The target is the small peptidoglycan-associated lipoprotein of Paenibacillus.

Target sequence: MRKLLLLALLVTLITGCSSNDREKAIDYLVKNQTNDVTVIVFGDKPSERSYIIDLQKNLQYINENLRTDNPIANVSYIDVSEKQQYNLEEIFKIQTYPHIIVFEKNQIVLEAQTPDEIVRFYEKEK

Starting binder: DEKLYEALRRIVAEYADDLKRNNPLGYDVMKEVGRDGNRKELRDLIEVGVHQFPAAREIVREILGQ

Co-folded model of the target and the binder:
């Protein structure tokens, strides 16, 4: 009887693994991906205009100089204060805003706070 | 300049569906700057738009006299 209760407890712990939600959330976030890259900005309020312009200019620089054959074309914003299909703050352990996640295919390759960090990442990769 | 506003607004209008789908952050900021942006902001985002959509060079040429 104790061994059956311990086995049942162990099975319930395994089925509660949060890694499945992370994989599903990533698939959701990259569903419109082009050129194998997705850039997502997470915020808890409207971003400052200068931050957004800097992001757009930095992505243009990357596409012109570092990813000329495979430009970054998918860039979106998620307001975590609005209803979301997944608890993205918990899944990605986001603590400060704005927060940037760069995906290549289904893999996180960068987590950053500023657009300049994206440029530095791709400059090092080249 | 009134022509810079016209150029940016035209680019946003022509590529709205693509921008909403793939670069919604760029779409929103281009609309905002198209309402009340300064000259630097307007030029920066027109350049971003032309690099993202090379066909938009015709819009710039038509409106800005290039």
């Amino acid at each position: 009887m104790r061994k059956l209760l311990l086995l049942a407890l162990l099975v319930t712990l395994i089925t509660g693994c949060s890694s499945n939600d992370r994989e599903k959330a990533i698939d959701y976030l990259v569903k419109n991906q082009t050129n194998d890259v997705t850039v997502i900005v997470f915020g808890d309020k409207p971003s400052e205009r200068s931050y957004i312009i800097d992001l757009q200019k930095n992505l243009q620089y990357i596409n012109e100089n570092l990813r000329t054959d495979n430009p970054i074309a998918n860039v979106s914003y998620i307001d975590v204060s609005e209803k979301q299909q997944y608890n993205l703050e918990e899944i990605f352990k986001i603590q400060t805003y704005p927060h940037i996640i760069v995906f290549e295919k289904n893999q996180i390759v960068l987590e950053a706070q500023t657009p300049d960090e994206i440029v530095r990442f791709y400059e090092k990769e080249k | 300049d009134e022509k810079l506003y016209e150029a940016l607004r035209r680019i946003v209008a022509e590529y709205a569906d693509d921008l909403k789908r793939n670069n919604p952050l760029g779409y929103d900021v281009m609309k905002e700057v198209g309402r009340d942006g300064n000259r630097k902001e307007l030029r920066d985002l027109i350049e971003v738009g032309v690099h993202q959509f090379p066909a938009a060079r015709e819009i710039v040429r038509e409106i800005l006299g290039q």

All structures and binding effects here are computed, not measured.

## Step 1

Q: Can a binder with Glu47 to Asp and His51 to Ser out-bind the starting design?

A: Yes, it is predicted to, and it becomes the current lead. Both residues lie in the third helix. Asp47 still hydrogen-bonds to target Gln60, now through backbone, while Ser51 keeps histidine's contact with target Gln60 and hydrogen bond to Glu64. Such similar contacts leave the gain unexplained.

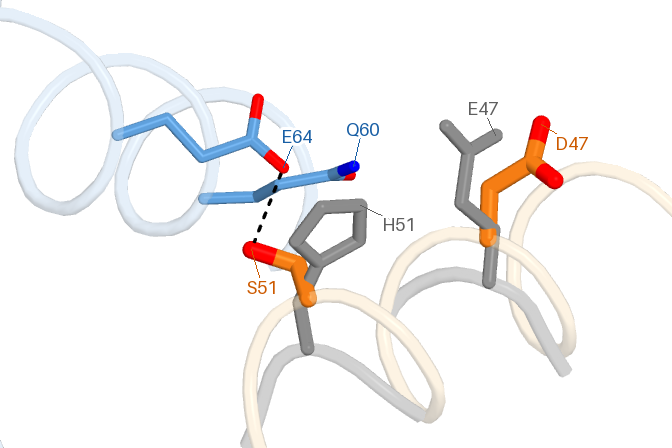
His51 to Ser and Glu47 to Asp by target Gln60 and Glu64, with old side chains gray, new ones orange and target residues blue. In every panel, a dashed line is a polar contact in that particular model; the text counts only contacts that most of the models share.

## Step 2

Q: What is the verdict on Asp17 to Pro with Arg21 to Lys?

A: Beneficial in the model, so both carry forward. Neither first-helix position had a steady target contact, and Lys21 only grazes target Asn32 and Asn74. The gain may be indirect: binder Asn22 regains a backbone hydrogen bond to target Val75 and Leu25 returns to target Val41, though Ser51 packs less against target Glu64.

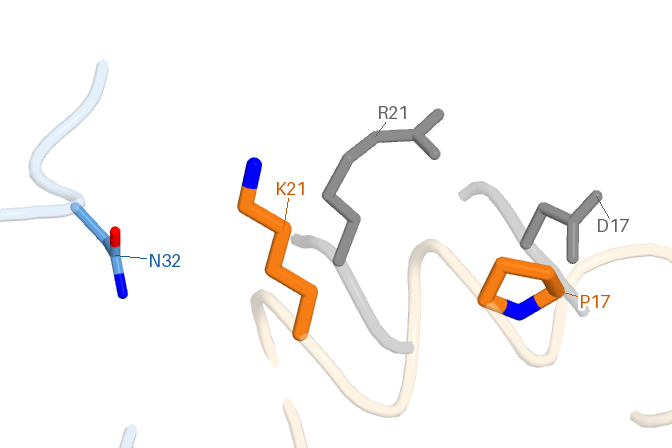
Arg21 to Lys and Asp17 to Pro, with target Asn32.

## Step 3

Q: Is any binding benefit predicted from Gly37 to Glu?

A: None; it is a large liability. This loop glycine sits at the fringe of target Arg49, and the variant cannot be placed reliably. A complementary charge is evidently not enough, perhaps because the loop needs glycine's backbone freedom.

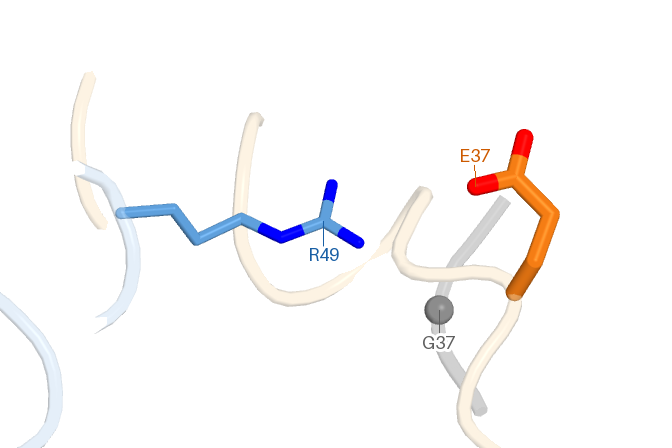
Gly37 to Glu near target Arg49, overlaid on the earlier design's pose.

## Step 4

Q: Can Asn22 to Leu with Glu32 to Ala out-bind the current lead?

A: No, the prediction is roughly a tie, and the lead stays. Leu22 keeps the bond to target Val75, which uses only backbone atoms. In the second helix, Ala32 gives up glutamate's salt bridge to target Arg49, and Val29 also leaves that arginine. The bridge may be dispensable, or Leu22 may compensate.

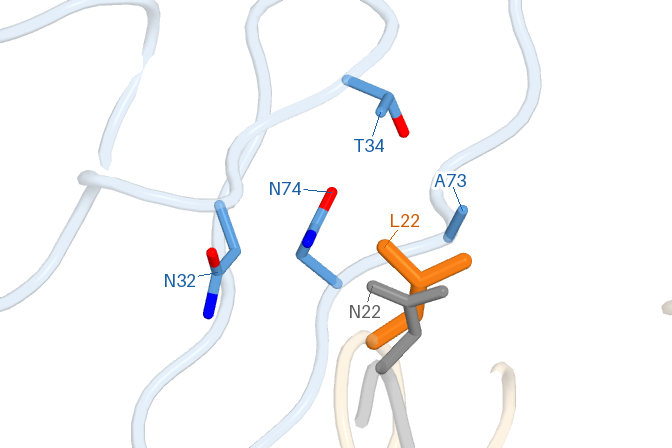
Asn22 to Leu beside target Asn32, Thr34, Ala73 and Asn74.

## Step 5

Q: What is the verdict on Leu25 to Tyr with Glu32 to Leu?

A: Strongly detrimental, by prediction. Leu25, in the second helix, rests against target Val41, Ile52 and Tyr77. Tyrosine extends this to Leu55, Val75 and Ser76 and hydrogen-bonds to Ser47. However, Leu32 loses the salt bridge to target Arg49, and binder Val29 and Val33 lose that residue too. Disruption there may outweigh the added contacts.

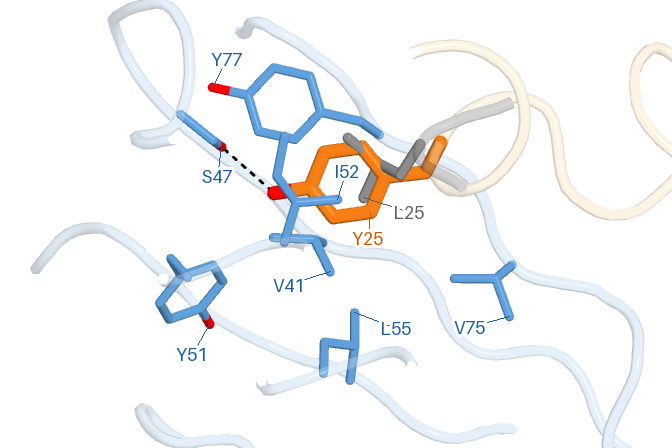
Leu25 to Tyr among target Val41, Ser47, Tyr51, Ile52, Leu55, Val75 and Tyr77.

## Step 6

Q: Does Val29 to Leu bring any binding benefit?

A: No, it is a predicted liability. Leucine meets the same target residues, Arg49, Ile52 and Ile53, but binder Leu25 shifts from target Val41 toward Val75 and Ser76, and binder Leu45 loses target Ile53. The larger side chain seems to displace its neighbours.

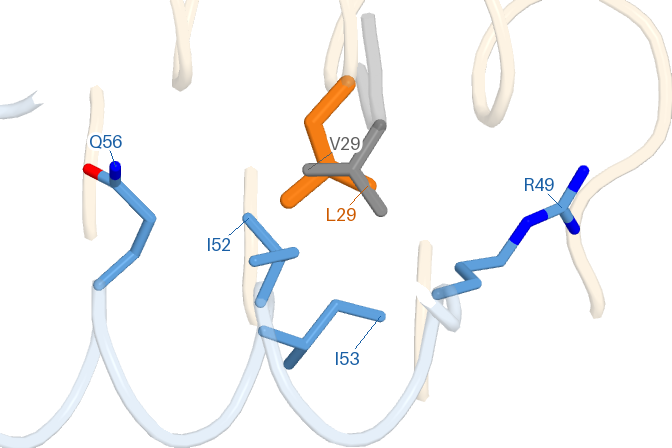
Val29 to Leu against target Arg49, Ile52, Ile53 and Gln56.

## Step 7

Q: Can Asn23 to Val with Leu25 to Met out-bind the current lead?

A: No, it falls far short in the model. Valine cannot replace the loop asparagine's hydrogen bond to target Gln56. Met25 keeps target Ile52 and Tyr77 but misses Val41. Either loss could matter.

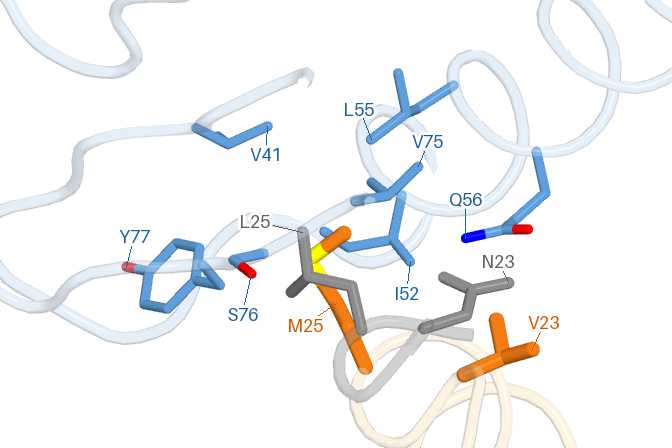
Leu25 to Met and Asn23 to Val, with target Val41, Ile52, Leu55, Gln56, Val75, Ser76 and Tyr77.

## Step 8

Q: What is the verdict on Gln52 to Met?

A: Predicted to be beneficial, and it joins the lead. This third-helix glutamine had no lasting target contact, and methionine only brushes target Gln56. The gain belongs to this mutation, but the contacts hardly explain it.

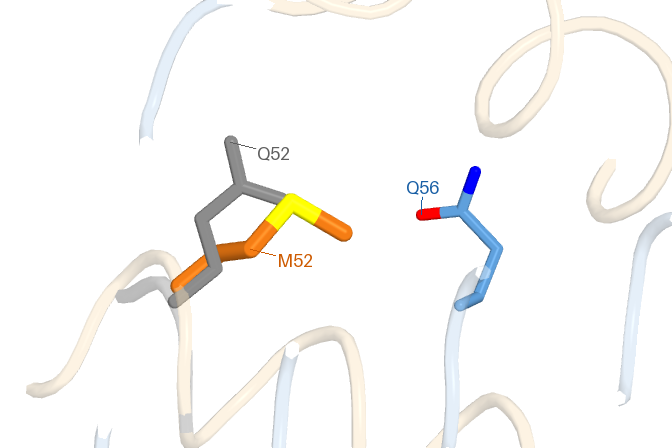
Gln52 to Met near target Gln56.

## Step 9

Q: Is any binding benefit expected from Glu32 to Tyr?

A: None; it is a severe liability, leaving no dependable binding arrangement. Tyrosine removes the charge that paired with target Arg49. Since the Ala32 variant tied without that charge, added bulk is the likelier problem, which also fits Leu32.

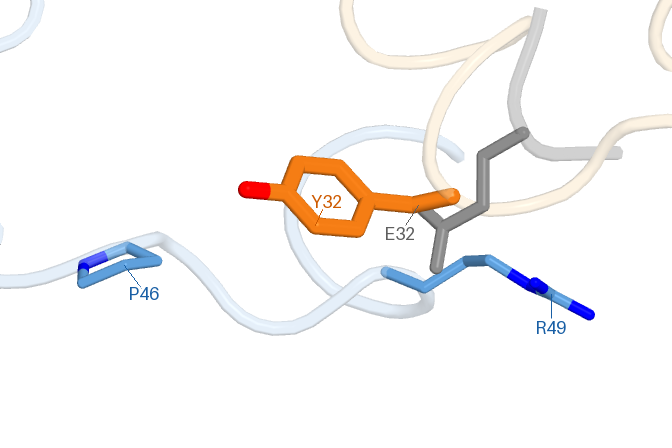
Glu32 to Tyr by target Pro46 and Arg49, overlaid on the earlier design's pose.

## Step 10

Q: Can the Leu25 to Asp variant out-bind the current lead?

A: No, it is predicted to fall short. Aspartate retains target Tyr77 but loses Val41 and Ile52. A short, charged side chain probably covers this hydrophobic patch poorly.

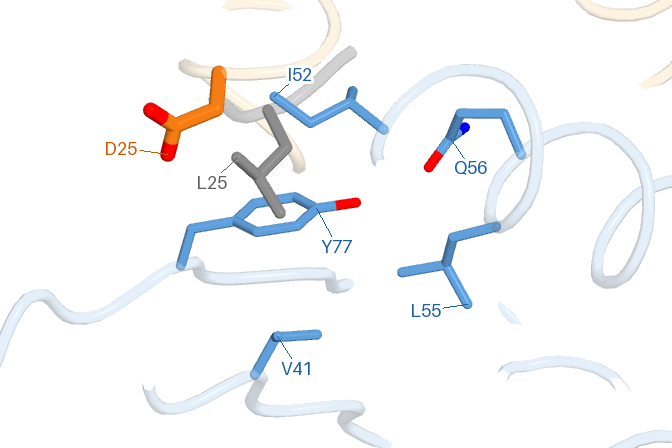
Leu25 to Asp, with target Val41, Ile52, Leu55, Gln56 and Tyr77.

## Step 11

Q: What is the verdict on Asn22 to His with Leu25 to Tyr?

A: Beneficial in the model, making this the current lead. His22 keeps the backbone bond to target Val75 and adds contact with Asn32 and Asn74. Tyr25 repeats its broad step 5 contacts, including the hydrogen bond to target Ser47, and adds a backbone bond to Val75. Binder Lys21 now bonds to target Asn32 through backbone. Neither mutation is isolated, but the result suggests that Leu32 was the trouble in step 5.

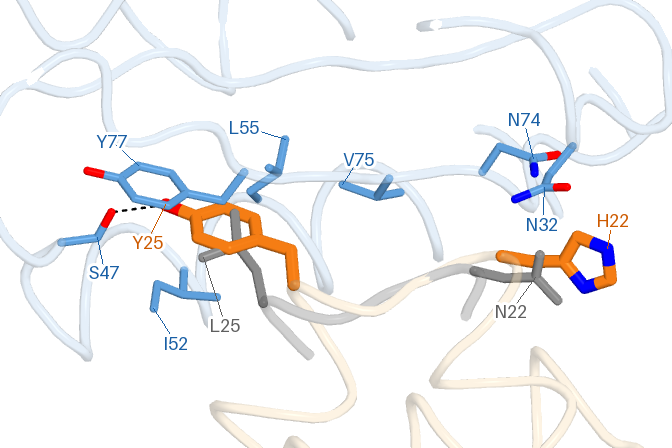
Leu25 to Tyr and Asn22 to His, with target Asn32, Ser47, Ile52, Leu55, Asn74, Val75 and Tyr77.

## Step 12

Q: Is there any binding benefit from Lys21 to Asn with Leu45 to Tyr?

A: No, the pair is a major predicted liability, and its placement is uncertain. Lys21 lay against target Asn32, and Leu45, in the third helix, against target Ile53. Tyrosine may be too large there, though either mutation could be responsible.

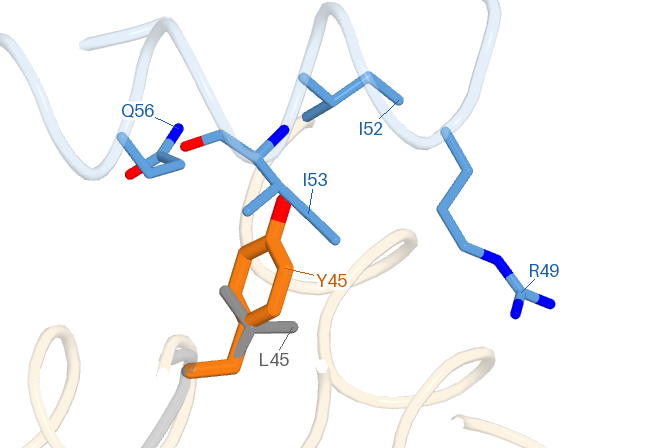
Leu45 to Tyr by target Arg49, Ile52, Ile53 and Gln56, overlaid on the earlier design's pose.

## Step 13

Q: Can Gly26 to Trp with Asp44 to Trp out-bind the current lead?

A: No, it falls far short in prediction, with no trustworthy docking. Gly26, in the second helix, lay just within reach of target Gln56, and Asp44, in the third, formed a salt bridge with target Lys57. Crowding, lost charge or both could be the cause.

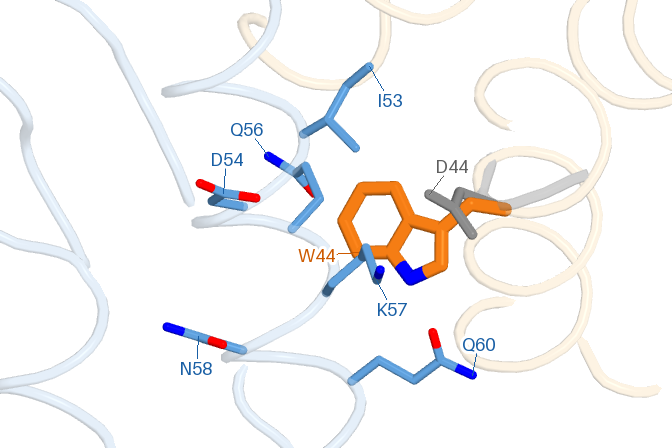
Asp44 to Trp by target Ile53, Asp54, Gln56, Lys57, Asn58 and Gln60, overlaid on the earlier design's pose.

## Step 14

Q: What is the verdict on Asp36 to Gln with Asp44 to Ser?

A: Strongly detrimental in the model, which finds no reliable fit. Neutral residues replace two salt-bridging ones: loop Asp36 paired with target Arg49, and Asp44 with target Lys57. Neither replacement is bulky, so lost charge pairing is a plausible cause.

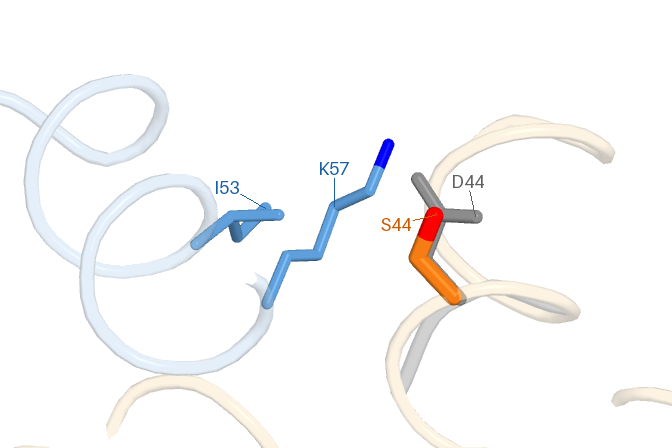
Asp44 to Ser near target Ile53 and Lys57.

## Step 15

Q: Is any binding benefit predicted from Tyr25 to Gln with Glu41 to Gln?

A: None; it is a liability. Gln25 hydrogen-bonds to the backbone of target Tyr77 but abandons tyrosine's other partners. Gln41, in the third helix, keeps target Ile53 but loses the salt bridge to Arg49. Binder Pro24 and Glu32 also lose packing, and new contacts from His22 and Val29 apparently do not compensate.

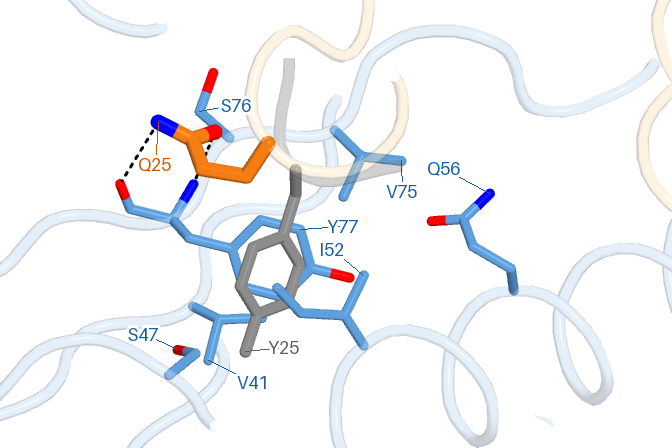
Tyr25 to Gln, with target Val41, Ser47, Ile52, Gln56, Val75, Ser76 and Tyr77.

## Step 16

Q: Can the Asp44 to Tyr variant out-bind the current lead?

A: No, it is predicted to fall far short, and its position on the target is unresolved. This mutation alone does the damage. Like tryptophan and serine, tyrosine cannot form a salt bridge with target Lys57, suggesting that the negative charge matters.

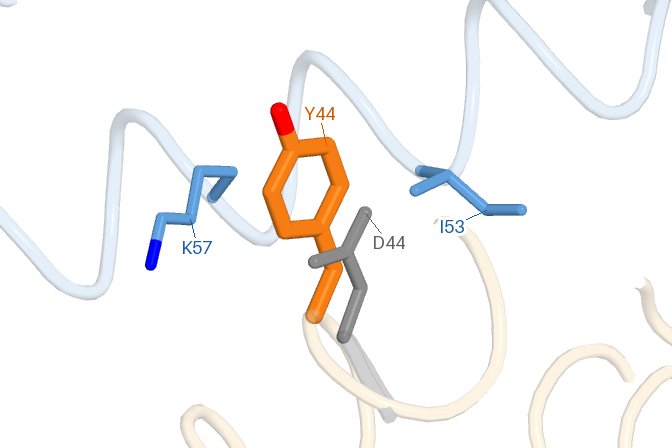
Asp44 to Tyr near target Ile53 and Lys57.

## Step 17

Q: What is the verdict on Leu45 to Asn?

A: Strongly detrimental, by prediction. Polar asparagine scarcely reaches target Ile53, where leucine made hydrophobic contact. Despite some new contacts elsewhere, binder Lys21 loses its bond to target Asn32, Pro24 leaves target Ser76, and Tyr25 leaves target Val41. Leucine may help seat the whole interface.

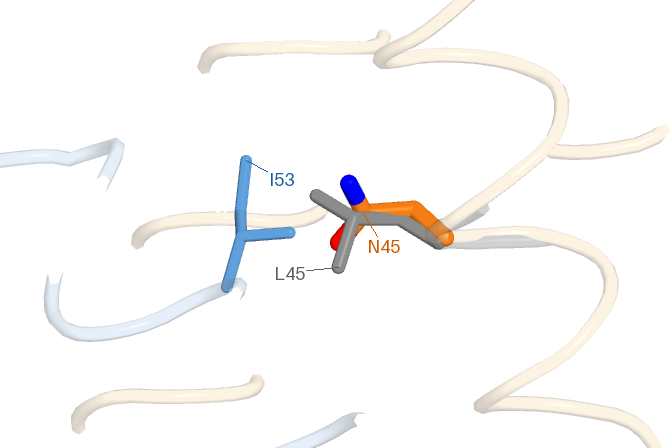
Leu45 to Asn beside target Ile53.

## Step 18

Q: Does Glu41 to Leu with Asp47 to Asn offer any binding benefit?

A: No, it is a large predicted liability, without a credible bound arrangement. Glu41 paired with target Arg49 and leaned on Ile53, whereas Asp47 only skimmed target Gln60. Losing the salt bridge is the likelier cause, consistent with step 15, though neither step isolates it.

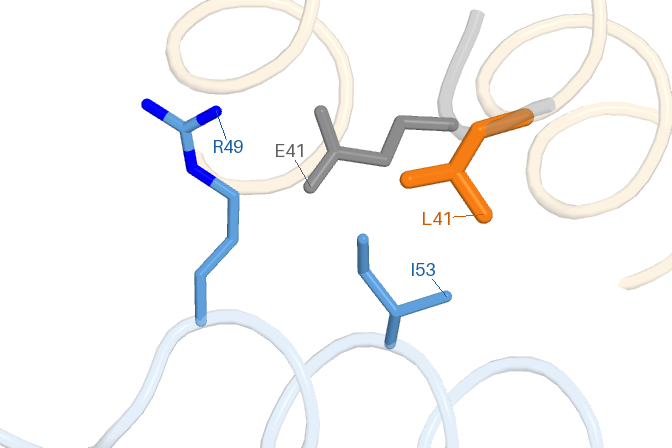
Glu41 to Leu by target Arg49 and Ile53, overlaid on the earlier design's pose.

## What the predictions favor

The best design comes from step 11 and carries the mutations of steps 1, 2 and 8 as well. It is predicted to bind far better than the start, with a confidently modelled interface.

Final binder: DEKLYEALRRIVAEYAPDLKKHNPYGYDVMKEVGRDGNRKELRDLIDVGVSMFPAAREIVREILGQ

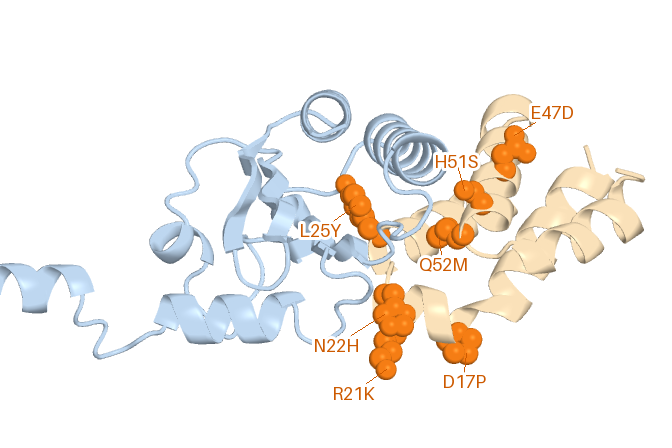
The final complex, with the target pale blue, the binder pale orange and side chains that differ from the start as orange spheres.

The predictions favor a large, mostly hydrophobic residue at binder position 25, covering target Val41, Ile52 and Tyr77. Tyrosine, which also bonds to target Ser47, does best alongside His22. Around it, binder residues 22 and 25 bond to the backbone of target Val75, and Asn23 to target Gln56. Medium-sized aliphatic residues, binder Val29 and Leu45, suit target Ile52 and Ile53.

The target's basic residues appear to want acidic partners: binder Asp44 for Lys57, and binder Asp36 and Glu41 for Arg49, although the evidence for those two comes from paired mutations. Binder Ser51 and Met52 accompany gains that the contacts leave unexplained.

On the binder, the predictions argue against bulky hydrophobic residues at 32, enlarging Val29, replacing Gly37 with glutamate, small polar residues at 25 or 45, and removing the charge at 44.